Scientist: The target is the archaeal divalent-cation tolerance protein CutA: MAIVKMVTTLPGDWKEFEVGEWGYTLVENLVVACIQIERIRSMYRWDGEVNSEDEWRLTMTTTTEKAPILSKLIQEKSPYDIPQVTWAAIDASDEYSTWTEEVTK

The starting binder is a nanobody: QLQLVESGGGLVQPGGSLRLSCEASGFTVGDADIGWYRQAPGKQRELVAFISDKGNIIYADSVKGRFTISRDNAKNTVYLQMNSLRPEDTAIYYCAKLEIKPTADTIDYYYYWGKGTPVTVSS

Predicted complex (target, then binder):
């Protein structure tokens, strides 16, 4: 089974319930099996300077089949012009892989 | 109306190369989300490579670095260049258009599939 971890971020000035609602539709519509939400500090270079901003990181588990759908939805739903959409195939236990596939059918 | 016609499949030795073509009619590939999928006997269909209307590309980990998806808008065609082929790449390869129609409460999506082109990698 091919399981994918996909990561995006949302602006840190969003309230927790807004982040939750943003992600809820993806789970409810069977695009992702799981979303883990955490508050992070991001540091990056932009316009010649190092910037530091609070953000929300959403780590999503889905399948290879759903990954194009998830990627497209993140790009459409994100408030950023160029959102982070990073992903990797991951190994998972057989039971977790089976569950992931079942809840994204 | 909408059609996707795959070509370029065949028999090739391990380490060889093939280029698959997906010619579209009824829509413009430059405005579409299109992917290559494959299905080996006894296995589920799996994503191989995908290119969005904005040019964002996703590869399956098993083909990354060996396969390249591209499009030629003048010919309304999407290509899959397959290099360093292995026996495990043996499958029927399908081109598909993904259509997503989100509403306020739901996400509707579906695929338009081509008929497939077989690829066999064997000595």
């Amino acid at each position: 089974m091919a399981i994918v971890k996909m990561v995006t971020t949302l602006p840190g000035d969003w309230k927790e319930f807004e982040v939750g609602e943003w992600g809820y539709t993806l789970v409810e519509n069977l695009v992702v099996a799981c979303i883990q939400i955490e508050r992070i500090r991001s540091m990056y270079r932009w316009d010649g300077e190092v910037n530091s901003e609070d953000e929300w990181r959403l780590t999503m588990t889905t399948t290879t089949e759903k990954a194009p759908i998830l990627s497209k939805l993140i790009q459409e739903k994100s408030p950023y012009d160029i959102p982070q959409v990073t992903w990797a195939a991951i190994d998972a236990s057989d039971e977790y892989s089976t569950w992931t596939e079942e809840v994204t059918k | 109306q909408l059609q996707l016609v795959e070509s370029g499949g065949g028999l090739v030795q391990p380490g060889g190369s093939l280029r698959l073509s997906c010619e579209a009619s009824g829509f413009t590939v430059g405005d579409a989300d299109i992917g290559w999928y494959r299905q080996a006997p006894g296995k589920q269909r799996e994503l191989v490579a995908f290119i969005s209307d904005k040019g964002n590309i996703i590869y399956a980990d098993s083909v990354k670095g060996r396969f390249t998806i591209s499009r030629d808008n003048a010919k309304n065609t999407v290509y899959l260049q397959m290099n360093s082929l292995r026996p495990e790449d043996t499958a029927i390869y399908y081109c598909a258009k993904l259509e997503i129609k989100p509403t306020a409460d739901t996400i509707d999506y579906y695929y338009y599939w081509g008929k497939g082109t077989p690829v066999t990698v064997s000595s």

Where do they meet?

Colleague: Mostly on the target's helices, from Thr25 to Asn29 and Thr64 to Gln75, with Trp87 and Ala89 on a strand. The binder's Asp33 and Asp53 form salt bridges with target Lys72, while its Leu47, Phe50 and Ile58 gather around target Pro68. Its CDR3 loop covers target Ile69 and Leu73 and reaches Asn29. Numbering is sequential along each chain, without an antibody scheme. All structures and effects here are computed predictions, plausible but unverified by measurement.

Scientist: If you tried D53Q with I58V, what would you anticipate for binding?

Colleague: A predicted decline. In the parent, the best design so far, Asp53 pairs with target Lys72 and Ile58 rests on target Pro68 and Trp87. The variant cannot be placed reliably. Losing the charge or shortening the hydrophobic side chain could each be responsible.

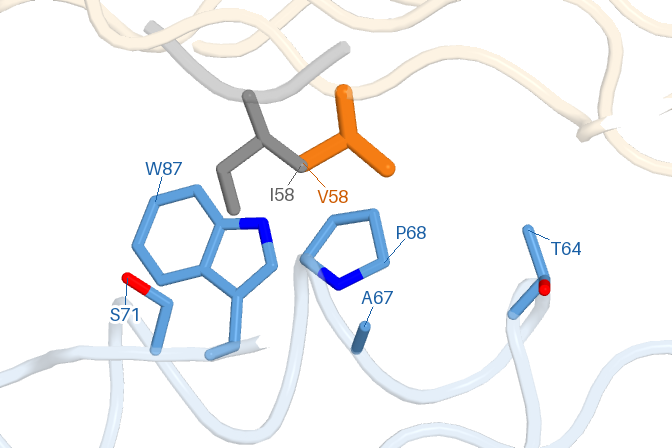
I58V, with the old side chain gray, the new one orange, and target residues including Pro68 and Trp87 blue. Each close-up shows one of several predicted models, with close polar atoms joined by dashes; the text follows the consensus of the predictions, so the two can differ.

Scientist: Is it true that the variant with G30S and A104D binds more poorly than the parent?

Colleague: No, it is predicted to bind more strongly, and becomes the parent. Position 30 in CDR1 has no lasting contact either way, while Asp104 in CDR3 gains a backbone hydrogen bond to target Thr25. That may help, but the edits aren't separated.

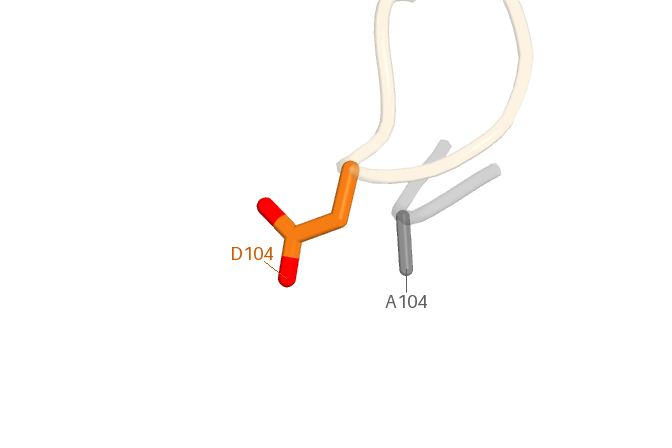
A104D, with no target residue near enough to draw.

Scientist: Which direction does binding move with P102A?

Colleague: Upward in the prediction, so Ala102 is kept. Proline lies against target Leu73, which alanine only grazes, but the binder's Ile107 gains contact with target Val31, and its Tyr109 settles against target Lys66. Removing the rigid ring may let CDR3 seat better.

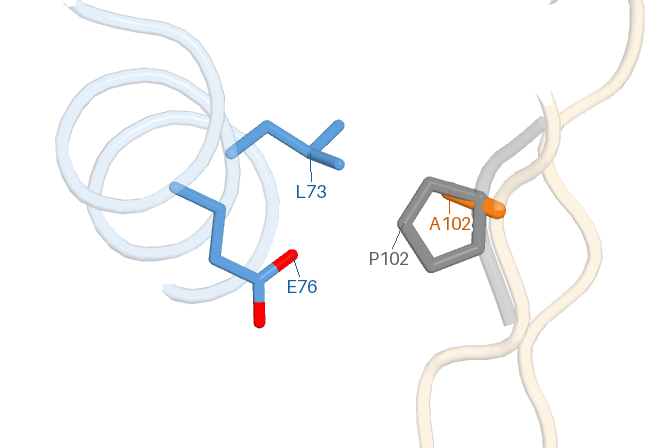
P102A beside target Leu73 and Glu76.

Scientist: What would you expect from F50L with D104E?

Colleague: A decline in computed binding. Leu50 still meets target Pro68, and position 104 only brushes target Thr25 before and after, but the binder's Asp105 loses a backbone hydrogen bond to target Asn29. Leucine may also cover proline less well than a flat aromatic ring does.

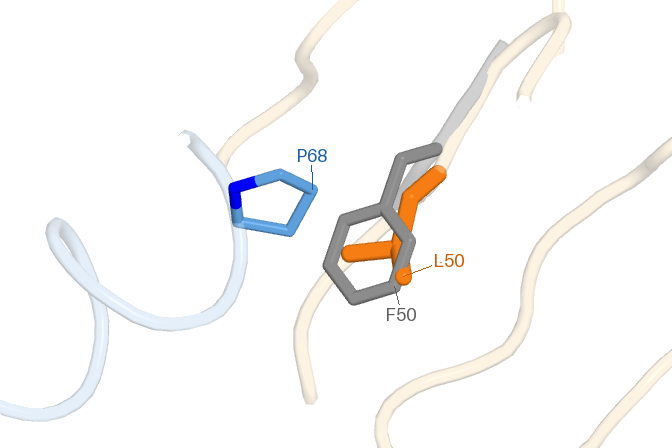
F50L beside target Pro68.

Scientist: Does the variant with I58L and D104Y bind less well than the parent?

Colleague: Yes, according to the prediction. Leu58 keeps target Ala67 and Trp87 but loses Pro68, and the binder's Ile107 leaves target Val31. Tyr104, like aspartate, hardly reaches target Thr25. Isoleucine's branching may fit position 58 better, though either edit could be responsible.

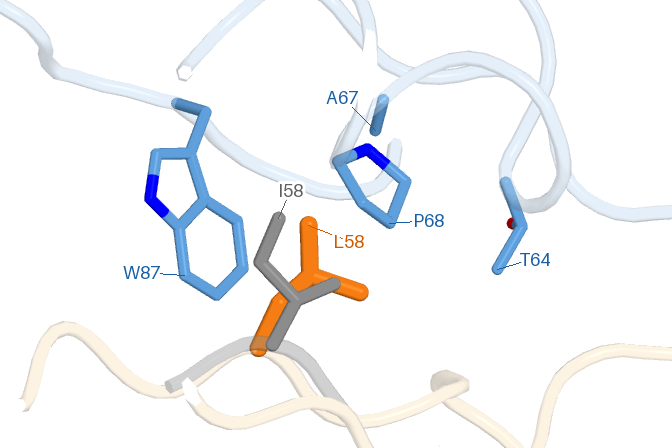
I58L among target Thr64, Ala67, Pro68 and Trp87.

Scientist: Which way does binding go with N56I and I107Y?

Colleague: Nowhere; the prediction stays about flat, and the parent stands. Tyr107 keeps target Leu73 but gives up Thr25, Val31 and Asn29, backbone hydrogen bond included. Ile56 trades a faint contact with target Gln75 for packing against Ser71 and Val85. With other contacts shifting too, gains and losses may cancel.

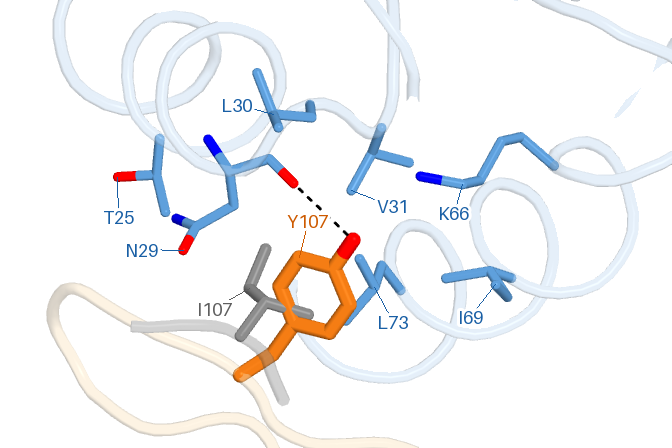
I107Y with target residues including Thr25, Asn29, Val31 and Leu73.

Scientist: If you tried D33I, what outcome would you anticipate?

Colleague: A large predicted decline. Asp33 in CDR1 lies against target Lys72 and forms a salt bridge with it. With isoleucine, no dependable binding arrangement emerges. This edit stands alone, and suggests that the lysine needs a charged partner here.

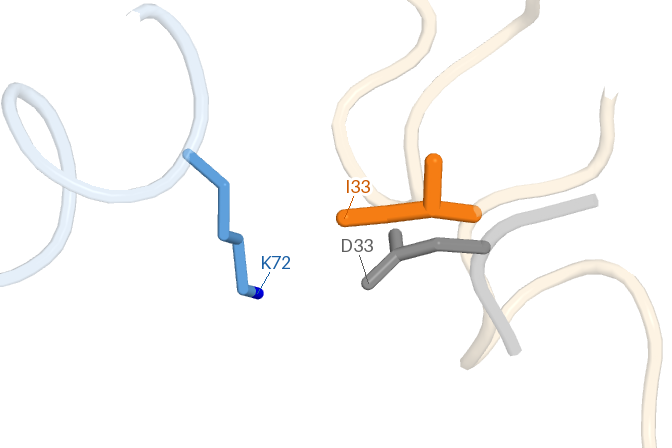
D33I beside target Lys72.

Scientist: Is binding poorer than the parent's with L98K and I100Y?

Colleague: Yes, it is predicted to be far poorer. Both original CDR3 side chains cover target Ile69, and Ile100 also meets target Lys72. The variant's placement is uncertain, but a charge beside a hydrophobic patch and a bulky ring in a close fit are both plausible costs.

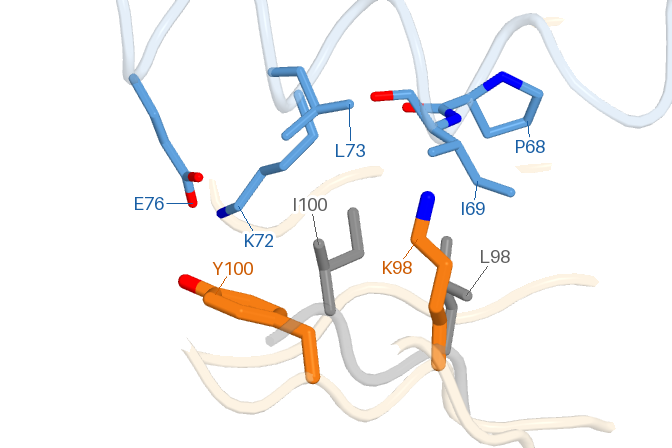
L98K and I100Y laid onto the parent's pose, near target Pro68, Ile69, Lys72 and Leu73.

Scientist: Where does binding move with N56D and D104A?

Colleague: Upward, as modelled, and both edits carry forward. Asn56 in CDR2 only skims target Gln75, whereas Asp56 hydrogen-bonds to it, perhaps because a carboxylate is a stronger acceptor. Position 104 returns to alanine with its faint contact to target Thr25 unchanged, so aspartate there seems dispensable.

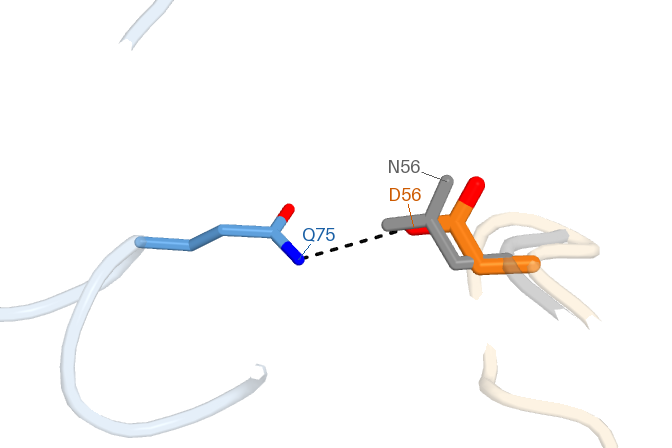
N56D beside target Gln75.

Scientist: What would you anticipate from S52D with T103V?

Colleague: A steep decline in predicted binding. Position 52 shifts its glancing contact from target Lys72 to Gln75, and position 103 stops brushing target Lys77. The binder's Asp56 loses its bond to target Gln75, and its Ile107 loses target Val31. Another acid near the binder's Asp53 and Asp56 may cause repulsion, although T103V could contribute.

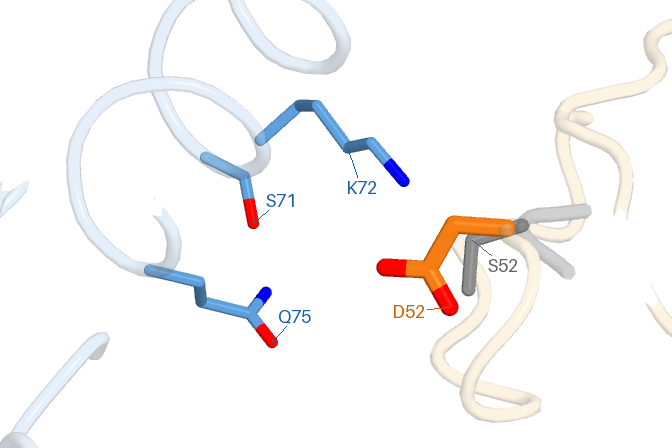
S52D near target Ser71, Lys72 and Gln75.

Scientist: Would you say A102D with T106P weakens binding?

Colleague: No, computed binding is comparable, so the parent stays. Asp102 drifts from target Leu73, and Pro106, like threonine, scarcely meets target Asn29. The binder's Thr103 gains target Leu73, Glu76 and Lys77, while its Ile107 loses target Val31 and its Tyr109 loses target Lys66. It looks like an even exchange.

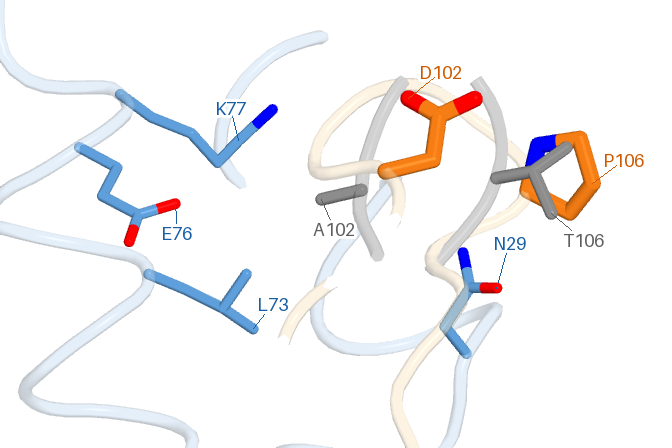
T106P and A102D near target Asn29, Leu73, Glu76 and Lys77.

Scientist: Which direction does binding take with D105Y and Y109F?

Colleague: Sharply downward in the prediction. Phe109 still lies against target Lys66 and Ile69 but lacks the hydroxyl for a hydrogen bond to that lysine. Position 105 goes from light contact with target Thr25 and Asn29 to a backbone hydrogen bond with the latter. These contacts don't explain so large a drop.

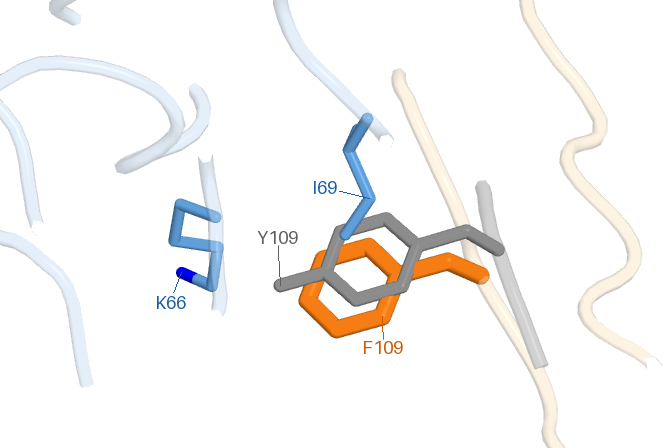
Y109F beside target Lys66 and Ile69.

Scientist: If you tried D53N with L98P, what would you expect?

Colleague: A large decline in modelled binding, with no convincing arrangement of the complex. Asparagine removes the charge that pairs with target Lys72. Proline replaces a leucine resting on target Ile69, and may distort the backbone at the base of CDR3. Their shares can't be separated.

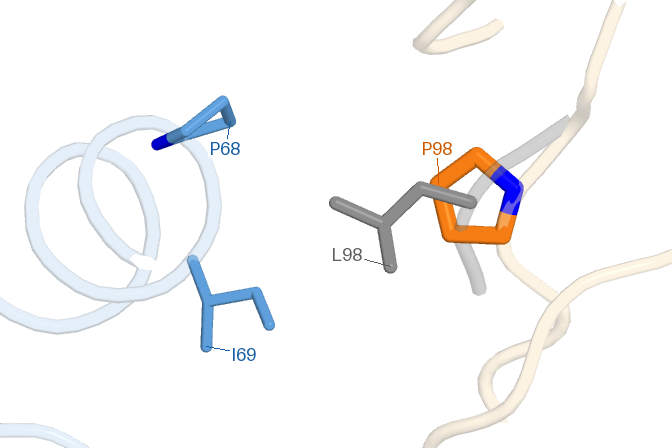
L98P laid onto the parent's pose, near target Pro68 and Ile69.

Scientist: Is it true that the F50M variant binds more poorly than the parent?

Colleague: Yes, far more poorly, by prediction. Phe50 sits against target Pro68, and with methionine the binder has no trustworthy placement. A rigid aromatic face probably suits proline better than a flexible chain, which also fits the decline in the variant containing F50L.

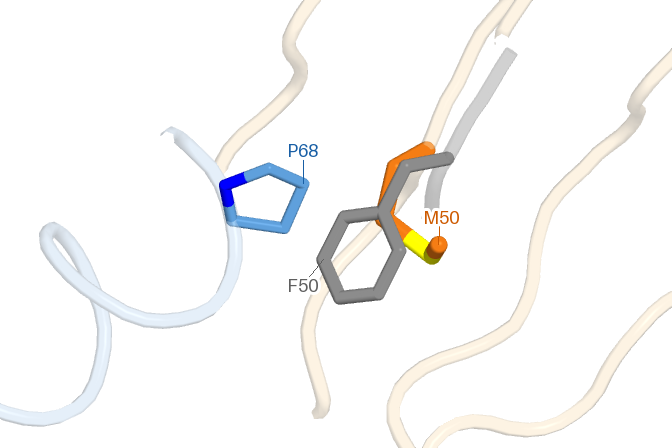
F50M beside target Pro68.

Scientist: Which way does binding move with Y109V?

Colleague: Upward, as computed, and this becomes the parent. Valine keeps target Ile69 but gives up both packing and hydrogen bonding with target Lys66. The binder's Ala104 gains a backbone hydrogen bond to target Thr25, while its Leu98 leaves target Ile69. A smaller side chain may let the loop resettle. The bond to target Lys66 looks dispensable, so its loss alone is unlikely to explain the variant containing Y109F.

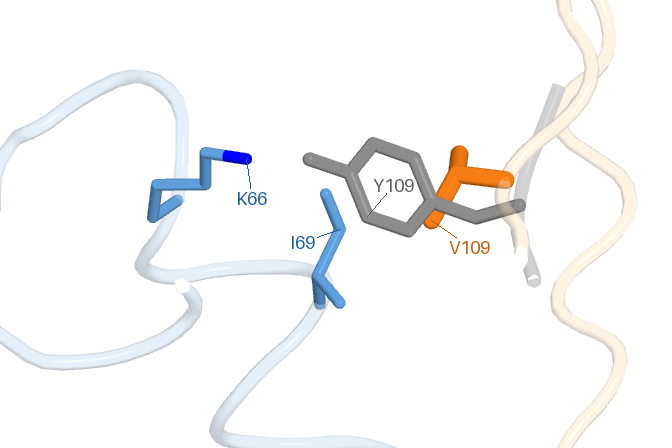
Y109V beside target Lys66 and Ile69.

Scientist: What outcome would you anticipate for I100W?

Colleague: A large predicted decline. Ile100 nestles among target Ile69, Lys72 and Leu73, and the tryptophan variant cannot be positioned with confidence. The space is probably too small for a large ring, consistent with the variant containing I100Y.

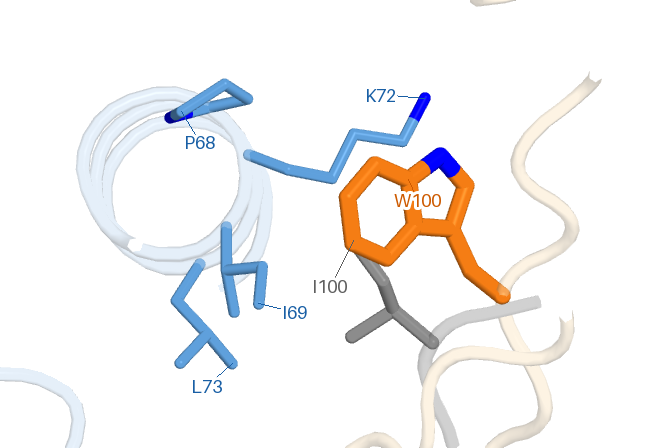
I100W among target Pro68, Ile69, Lys72 and Leu73.

Scientist: In your opinion, does I107D bind less well than the parent?

Colleague: Yes, predicted binding is much weaker. Ile107 contacts target Thr25, Leu26, Asn29, Val31 and Leu73. Aspartate manages only Leu73 and a hydrogen bond to Asn29, and the binder's Ala104 and Asp105 lose their backbone bonds to the target. A charge in this largely hydrophobic hollow probably unsettles the neighbouring loop.

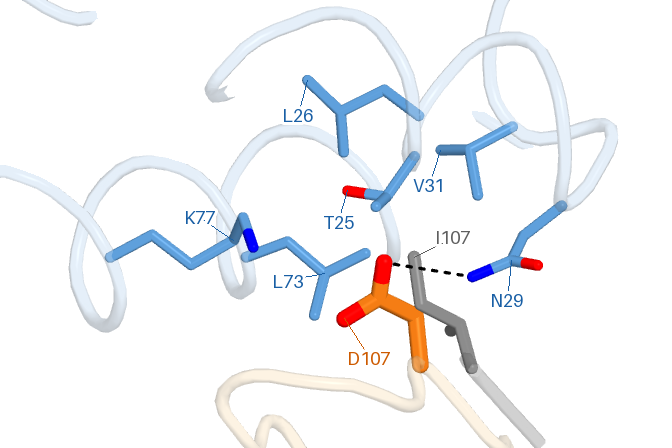
I107D with target residues including Thr25, Leu26, Asn29, Val31 and Leu73.

Scientist: Which design comes out best overall?

Colleague: The one carrying G30S, N56D, P102A and Y109V. It is predicted to bind far better than the start, with moderate confidence in its interface. Its sequence is: QLQLVESGGGLVQPGGSLRLSCEASGFTVSDADIGWYRQAPGKQRELVAFISDKGDIIYADSVKGRFTISRDNAKNTVYLQMNSLRPEDTAIYYCAKLEIKATADTIDVYYYWGKGTPVTVSS

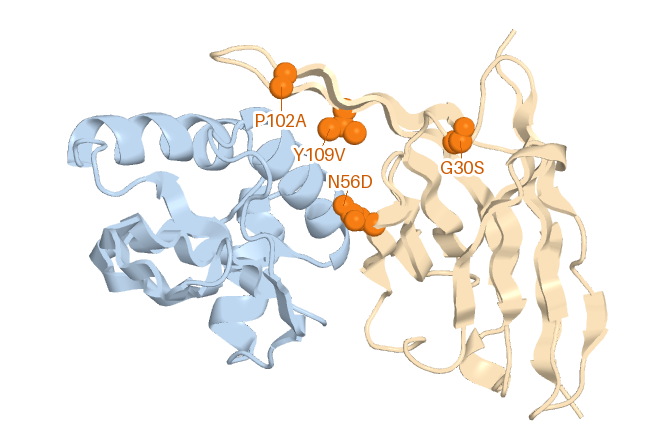
The whole final complex, with the target pale blue, the binder pale orange, and side chains that differ from the start as orange spheres.

Scientist: So what does this target want from a binder?

Colleague: The predictions favor aspartates at binder positions 33 and 53 for target Lys72, and at 56 for target Gln75, though only position 33 is edited alone. Around target Pro68 they favor an aromatic Phe50 and, less certainly, Ile58. In CDR3 they favor compact hydrophobic side chains: Ile100 and Val109 against target Ile69, and Ile107 among target Leu26, Val31 and Leu73. Alanine is preferred to proline at 102, and the loop's backbone supplies hydrogen bonds to target Thr25 and Asn29.

They argue against removing the acids that face the lysine, replacing the ring at 50, putting a large aromatic at 100, or placing an acid at 107. Paired edits also cast doubt on lysine or proline at 98 and an extra acid at 52.